# Tuning a nanobody against a PqqD family peptide chaperone

The target is the HPr-rel-A system PqqD family peptide chaperone from Sphingomonadales, and the binder is a nanobody (VHH).

Target sequence: MNGQSDRVAAAGEPVWHGPGAGRLRLEPLDTLTIAYDRTSGQTHLLAPPLPELLDLLAAGPATGAALVARMAEQFDLGDQDVPSLVAERLAELTAMGLVERR

Starting nanobody: QVQLQESGGGLVQPGGSLRLSCAASGFTFSDYNMYWVRQAPEKGLEWVSTILYDGSTAYYKDSVKGRFTVSRDNAKNTLYLQMNSLKPEDAAQYYCARVDDDPEKFIYRGQGTQVTVSS

Here is the predicted structure of the unmutated complex.
Amino acid sequence: MNGQSDRVAAAGEPVWHGPGAGRLRLEPLDTLTIAYDRTSGQTHLLAPPLPELLDLLAAGPATGAALVARMAEQFDLGDQDVPSLVAERLAELTAMGLVERR
Amino acid sequence: QVQLQESGGGLVQPGGSLRLSCAASGFTFSDYNMYWVRQAPEKGLEWVSTILYDGSTAYYKDSVKGRFTVSRDNAKNTLYLQMNSLKPEDAAQYYCARVDDDPEKFIYRGQGTQVTVSS
């Protein structure tokens, strides 16, 4: 370490990325969505708001805070804790291999 | 041939409990994530819960968290849903489901089992 003032690492907000264009085949099933992932060969059942989160990320990478704001604008979430809901749903999508934090 | 058969539904009062079962055959049950979905009259299909293939992790619709518990017994090819503190809004036909490997087909589900909640 040199003797200069160390930069304090910014509290960087993770940026979430969805799957690339053409990776998922999405098929509606009533209020649900079936997602076939061409990369893994796996098929997933996506309940709202998972398809909505993927759609937001298809428009570009976003921070968790941006996703929370967009979800709160678009849906009547009642008395739900929207940040916790979004965090849980992103964890679910991560477990499916459909999103990643960079 | 993939077959799923739900059972365990019935009539309960608000606050009551039911345990649903889903018997699976015709496929390697332990290779597939499983889902509980439900449908009330004149409403769309609603997701309730997901359990991963090995039973390691489960996810729930917000309105049922803390009241419902999904589990699986891969040795018996059976999926379960324990429903506690039932509310009138939980009344529906409940289905267990598996997604299809074929991207042109969507879902396998059984005939469902009816849950009715009334005072």

The site spans target strands (R25, E27, L29, L32, I34, Y36 and T43 to L45), loop residues (D30, T31, A47 and Q80) and a helical face (L85, E88, R89, A91, E92, A95 and M96). Numbering is sequential along each chain, with no antibody scheme applied.

All structures and binding outcomes here are computed predictions rather than measurements. Each candidate changes the current lead, initially the starting nanobody, and is compared with it.

## 1. Y35L+D100T+E104H

When Y35L+D100T+E104H is introduced, the predicted complex is much weaker. In the lead, binder Y35 of CDR1 rests on target L45 and hydrogen-bonds to its backbone. In CDR3, the backbone of D100 bonds to target T43, and E104 grazes target R25. The candidate cannot be placed reliably on the target. Leucine lacks tyrosine's hydroxyl, but any of the three changes could be responsible.

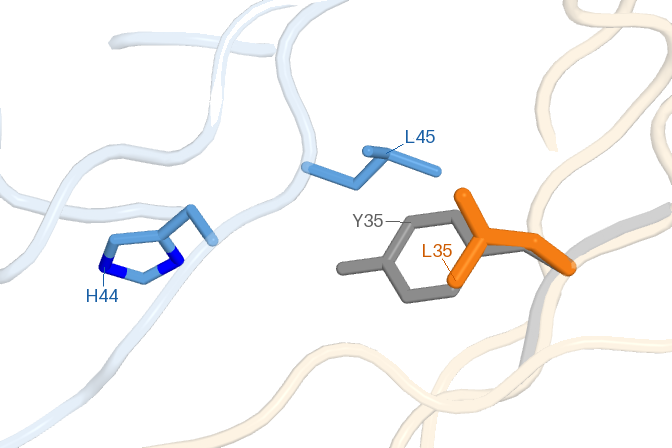
Y35L overlaid on the lead's pose, with the old side chain gray, the new one orange, and target H44 and L45 blue. Here and below, any dashes link polar atoms that lie close in one sampled model; the text goes by what most predictions agree on, which may be fewer bonds.

## 2. Y35K+D100K+F106V

Swap in Y35K+D100K+F106V and the nanobody ends up a far weaker predicted binder. Lysines replace the residues that bond to target L45 and T43, and CDR3 loses the ring lying against target E27 and I34. No dependable binding geometry emerges, and the individual effects cannot be separated.

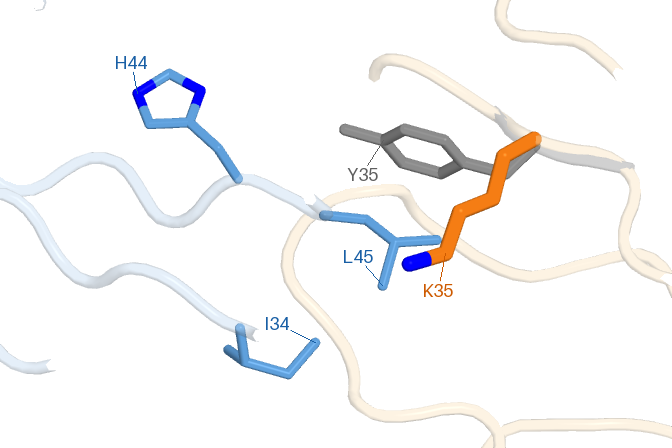
Y35K overlaid on the lead's pose, with target I34, H44 and L45.

## 3. Y59N

Computationally, the binder carrying Y59N binds comparably to the current lead, which stays. Binder Y59 in CDR2 sits against target E92, and asparagine keeps that contact, although binder F106 loses touch with target E27. In this design, the ring at 59 seems to add little.

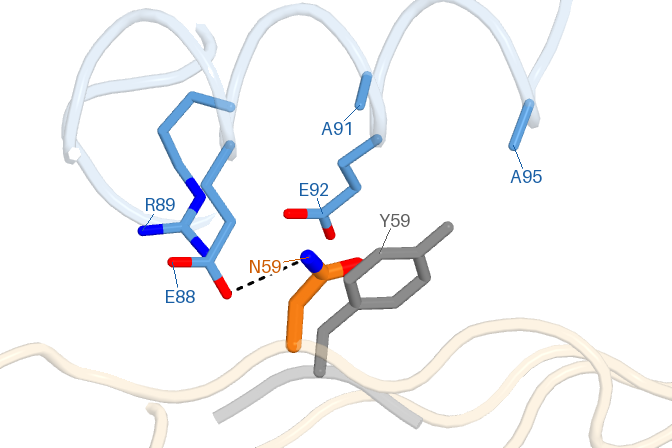
Y59N beside target E88, R89, A91, E92 and A95.

## 4. V99N

The V99N change badly hurts predicted binding. Binder V99 in CDR3 nestles against target T43 and L45, while the asparagine version has no convincing fit. The two side chains are similar in size, so polarity is the likely problem: an amide is costly to bury without hydrogen-bond partners.

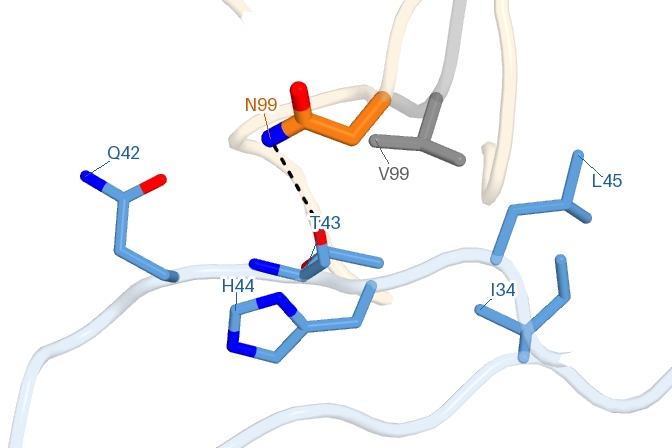
V99N with target I34, Q42, T43, H44 and L45.

## 5. Y59H

The binder is altered by Y59H, and its modelled grip is greatly loosened. Tyrosine meets target E92, but with histidine the whole binder's placement becomes uncertain. Since asparagine is tolerated here, losing tyrosine cannot be the full reason, and the contacts do not explain the difference.

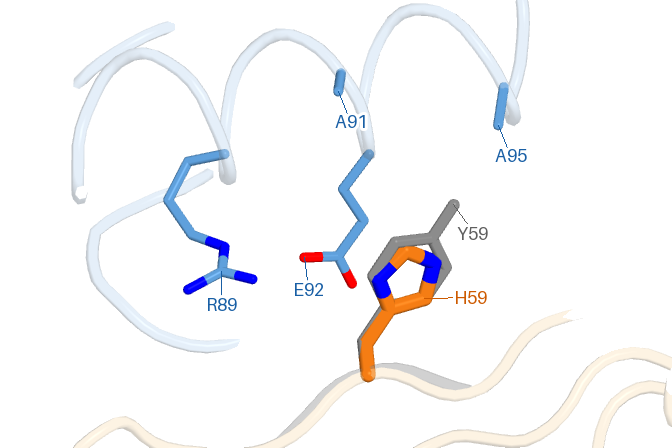
Y59H overlaid on the lead's pose, with target R89, A91, E92 and A95.

## 6. P103W

When P103W is introduced, the predicted complex is about as tight as before. Binder P103 in CDR3 touches target Y36, whereas tryptophan lies against target R25. The much larger side chain apparently trades one contact for another of similar worth, and the lead keeps proline.

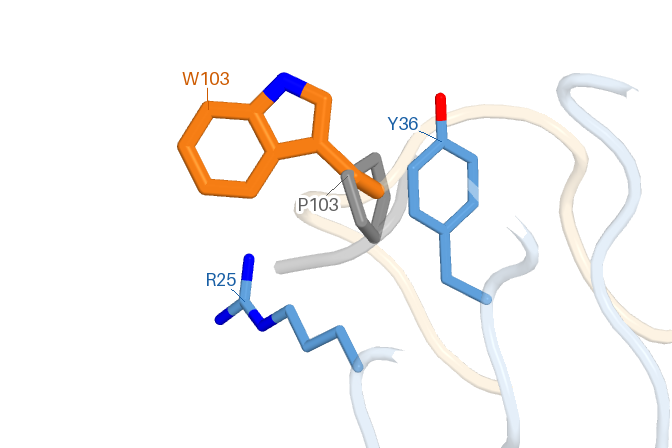
P103W with target R25 and Y36.

## 7. Y59R

Swap in Y59R and the nanobody is expected to be a weaker binder. Because binder Y59 contacts the acidic target E92, a positive charge looks plausible on paper. Yet the candidate has no trustworthy pose, and so offers no evidence of a salt bridge. A nearby opposite charge does not guarantee a gain.

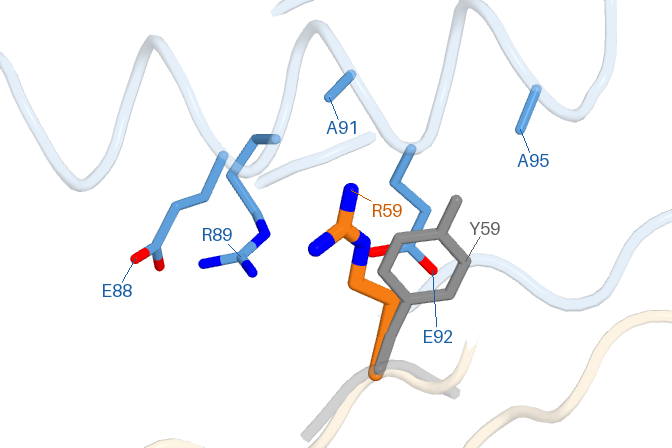
Y59R beside target E88, R89, A91, E92 and A95.

## 8. F106G

Computationally, the binder carrying F106G binds far more favorably than the current lead and replaces it. Binder F106 presses on target E27 and I34, while glycine only brushes I34. Binder E104 now settles against target R25, though it also approaches the like-charged target E27.

Removing a contacting side chain can therefore pay off. The ring may obstruct a better seating of CDR3, or glycine may allow a backbone shape that other residues resist.

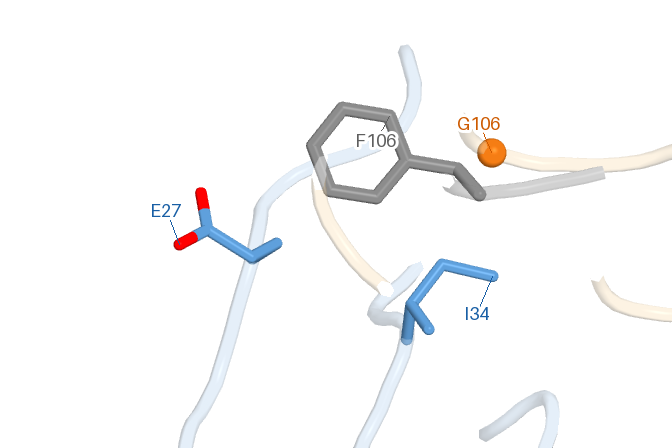
F106G with target E27 and I34.

## 9. Y35L

The Y35L change severely hurts predicted binding. Tyrosine's packing and backbone hydrogen bond at target L45 give way to a complex with no reliable arrangement. Made alone this time, the change suggests that hydrophobicity is not enough at binder position 35.

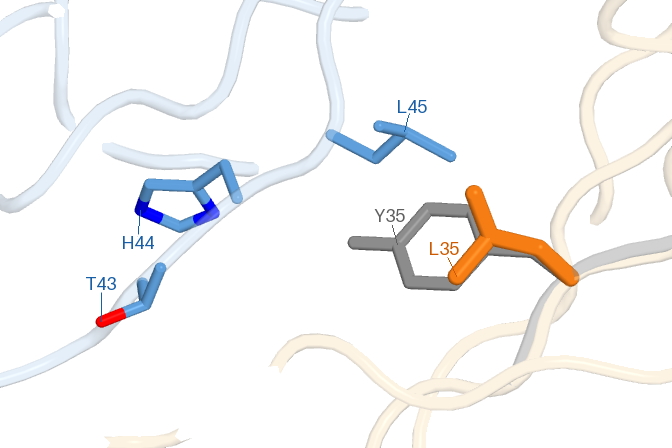
Y35L overlaid on the lead's pose, with target T43, H44 and L45.

## 10. E104L

The binder is altered by E104L, and its predicted grip stays much as it was. Binder E104 forms a salt bridge with target R25 but lies near the negative target E27. Leucine rests against both without a charge. Losing an attraction and a repulsion together may roughly cancel, and the lead keeps glutamate.

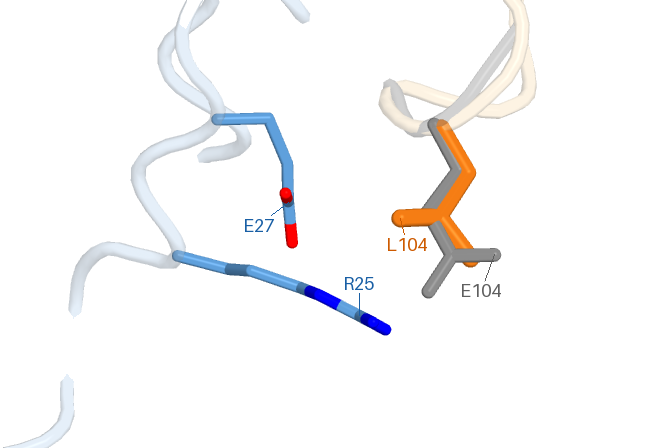
E104L with target R25 and E27.

## 11. Y35K+Y59T+D100S

When Y35K+Y59T+D100S is introduced, the modelled complex is much weaker. In the lead, these binder positions meet target L45, E92 and, lightly, T43, but the candidate's contacts cannot be assigned with confidence. Candidate 9 makes the loss of Y35 a likely cause, without clearing the other changes.

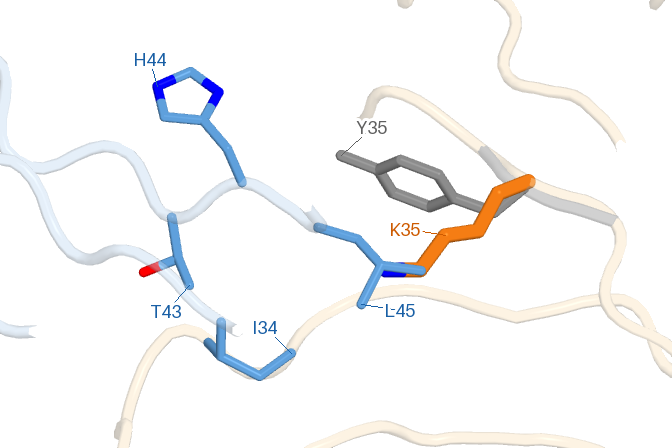
Y35K overlaid on the lead's pose, with target I34, T43, H44 and L45.

## 12. G106V

Swap in G106V and the nanobody ends up a much weaker predicted binder. Where glycine skims target I34, valine contacts target L29, and binder E104 is no longer close to target E27. Both shifts sound helpful, so the contacts do not account for the loss. With valine and phenylalanine each well behind glycine, the loop probably needs room or backbone freedom here.

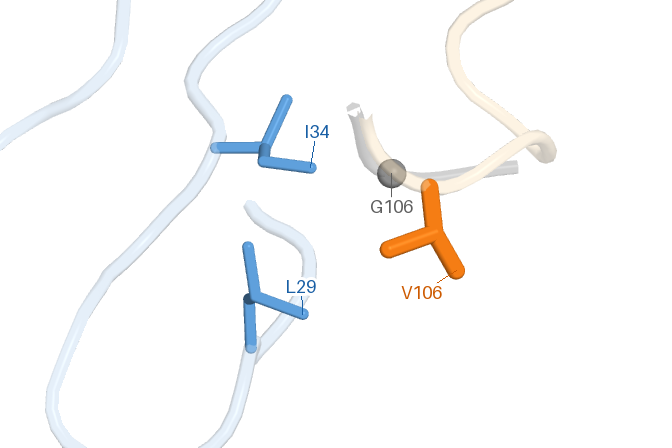
G106V with target L29 and I34.

## 13. Y35I

Computationally, the binder carrying Y35I binds far less favorably than the current lead. Isoleucine offers target L45 neither a flat ring nor a side-chain hydrogen bond, and no credible pose results. Branching the aliphatic side chain differently from leucine does not appear to help.

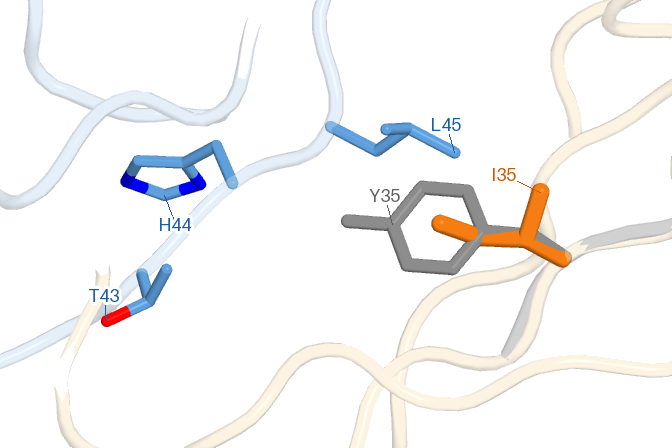
Y35I overlaid on the lead's pose, with target T43, H44 and L45.

## 14. L52F

The L52F change helps predicted binding and is carried forward. Binder L52 in CDR2 has no consistent contact with the target, but phenylalanine reaches A95 and M96 on the target helix. Binder Y59 also gains packing against target A91 and A95 and a hydrogen bond to the A91 backbone, while binder framework residue L45 loses contact with target L29.

Alanine and methionine offer a nonpolar surface suited to an aromatic ring. Reaching it may seat the neighboring part of CDR2 more closely too.

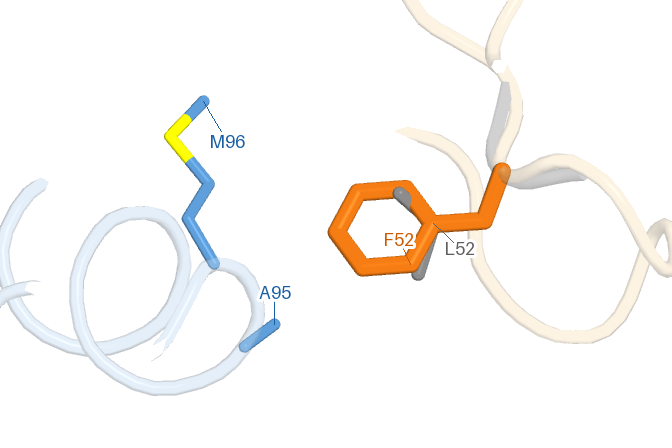
L52F with target A95 and M96.

## 15. F52S

The binder is altered by F52S, and its computed grip is loosened. Serine does not hold on to target A95 or M96, and binder Y59 loses its bond and packing with target A91. New contacts from binder W47 to target L32 and binder V99 to target I34 evidently fail to compensate. This supports the idea that F52 helps position Y59.

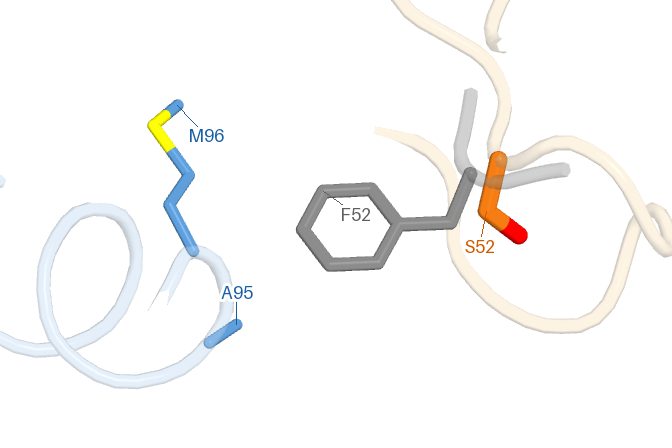
F52S with target A95 and M96.

## 16. F52I+V99E+E104H

When F52I+V99E+E104H is introduced, the predicted complex is far weaker. The changes remove the ring on target A95 and M96, put a charge where valine meets target T43 and L45, and give up the salt bridge to target R25. The binding mode is left unresolved. V99E is suspect given the V99N result, but it is not isolated here.

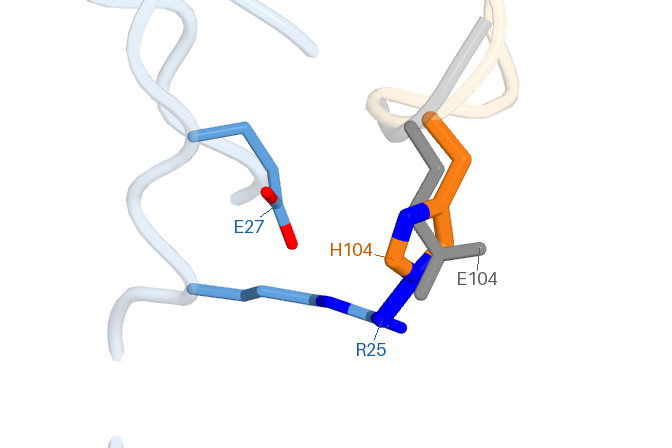
E104H with target R25 and E27.

## 17. Y35S

Swap in Y35S and the nanobody is predicted to bind much more weakly. No well-defined pose remains. Serine keeps a hydroxyl, but is probably too short to reach the backbone of target L45 or cover its side chain. Together with leucine and isoleucine, it suggests that this spot needs tyrosine's combination of reach, ring and polar tip.

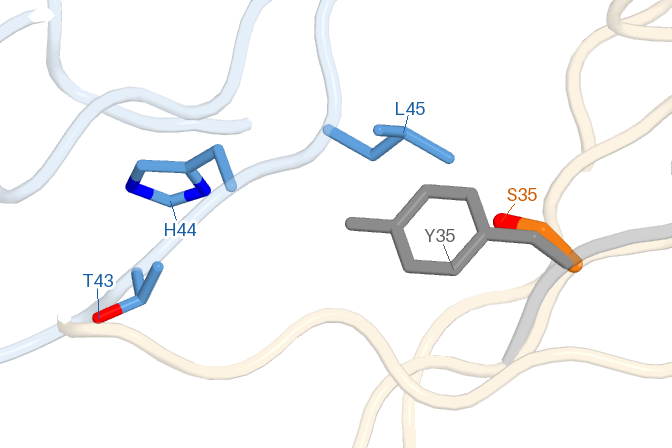
Y35S overlaid on the lead's pose, with target T43, H44 and L45.

## 18. Y59F+D100A+E104R

Computationally, the binder carrying Y59F+D100A+E104R binds more favorably than the current lead, and all three changes are kept. Binder F59 gives up the hydrogen bond to target A91 but still covers A91, E92 and A95. Binder A100, like the aspartate before it, only grazes target T43. Binder R104 stays against target R25 and E27, losing the salt bridge and now sharing R25's charge. Elsewhere, binder W47 gains contact with target E92, and binder P103 with target I34.

A less negative CDR3 may suit the surroundings of target E27, but no single change can be credited.

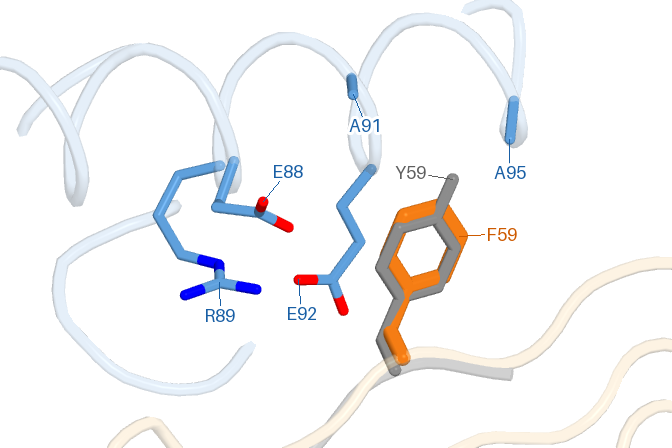
Y59F beside target E88, R89, A91, E92 and A95.

## 19. F59N

The F59N change hurts predicted binding, so the lead keeps phenylalanine. Asparagine retains target E92 but loses A91 and A95. Binder W47 shifts from target E92 to L32, and binder D62 comes near the like-charged target E88.

Asparagine is neutral in candidate 3, where the ring it replaces meets only E92. Here the ring covers more of the helix, so there is probably more to lose. A change's value depends on the design that receives it.

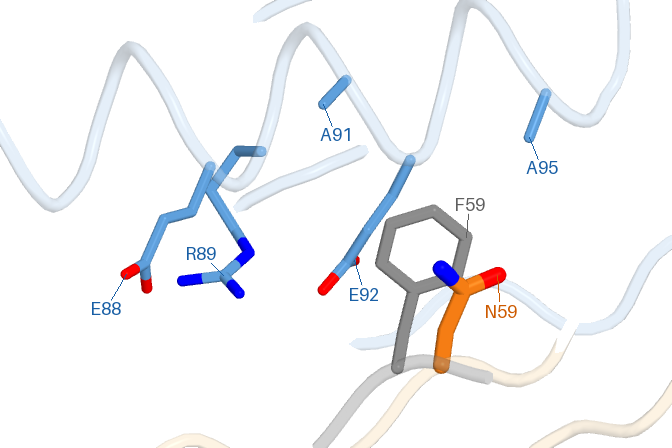
F59N beside target E88, R89, A91, E92 and A95.

## The final design and what the target wants

The best design is candidate 18, which carries L52F+Y59F+D100A+E104R+F106G and is predicted to bind far better than the start, with a confidently modelled interface.

Final sequence: QVQLQESGGGLVQPGGSLRLSCAASGFTFSDYNMYWVRQAPEKGLEWVSTIFYDGSTAFYKDSVKGRFTVSRDNAKNTLYLQMNSLKPEDAAQYYCARVADDPRKGIYRGQGTQVTVSS

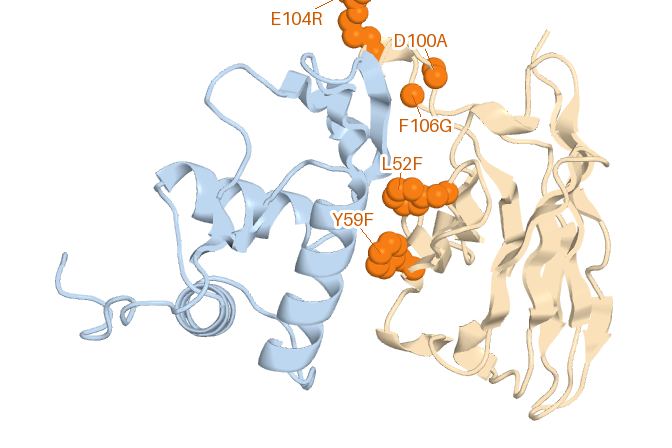
The whole final complex, with the target pale blue, the binder pale orange and the side chains that differ from the start as orange spheres.

At the target strand holding T43 and L45, the predictions favor tyrosine at binder position 35 and a compact nonpolar valine at 99. Along the target helix from A91 to M96, they favor phenylalanine at 52 and a phenylalanine or tyrosine ring at 59. In CDR3 they favor glycine at 106, while 103 and 104 each tolerate quite different side chains. A100 and R104 are supported only as a set with F59.

Other modelled contacts surround these positions, though no candidate tests them. The backbone of binder L45 bonds to target D30 and T31, and that of binder D101 to target T43. Binder W47 rests on target A47 and E92, and binder I107 on target L29. Binder D62 and K65 form salt bridges with target R89 and E88, respectively.

The predictions argue against aliphatic or small polar replacements for Y35, a polar residue at 99, and phenylalanine or valine at 106. They also disfavor histidine or arginine at 59, and small polar side chains at 52 or 59 once both rings lie on the helix.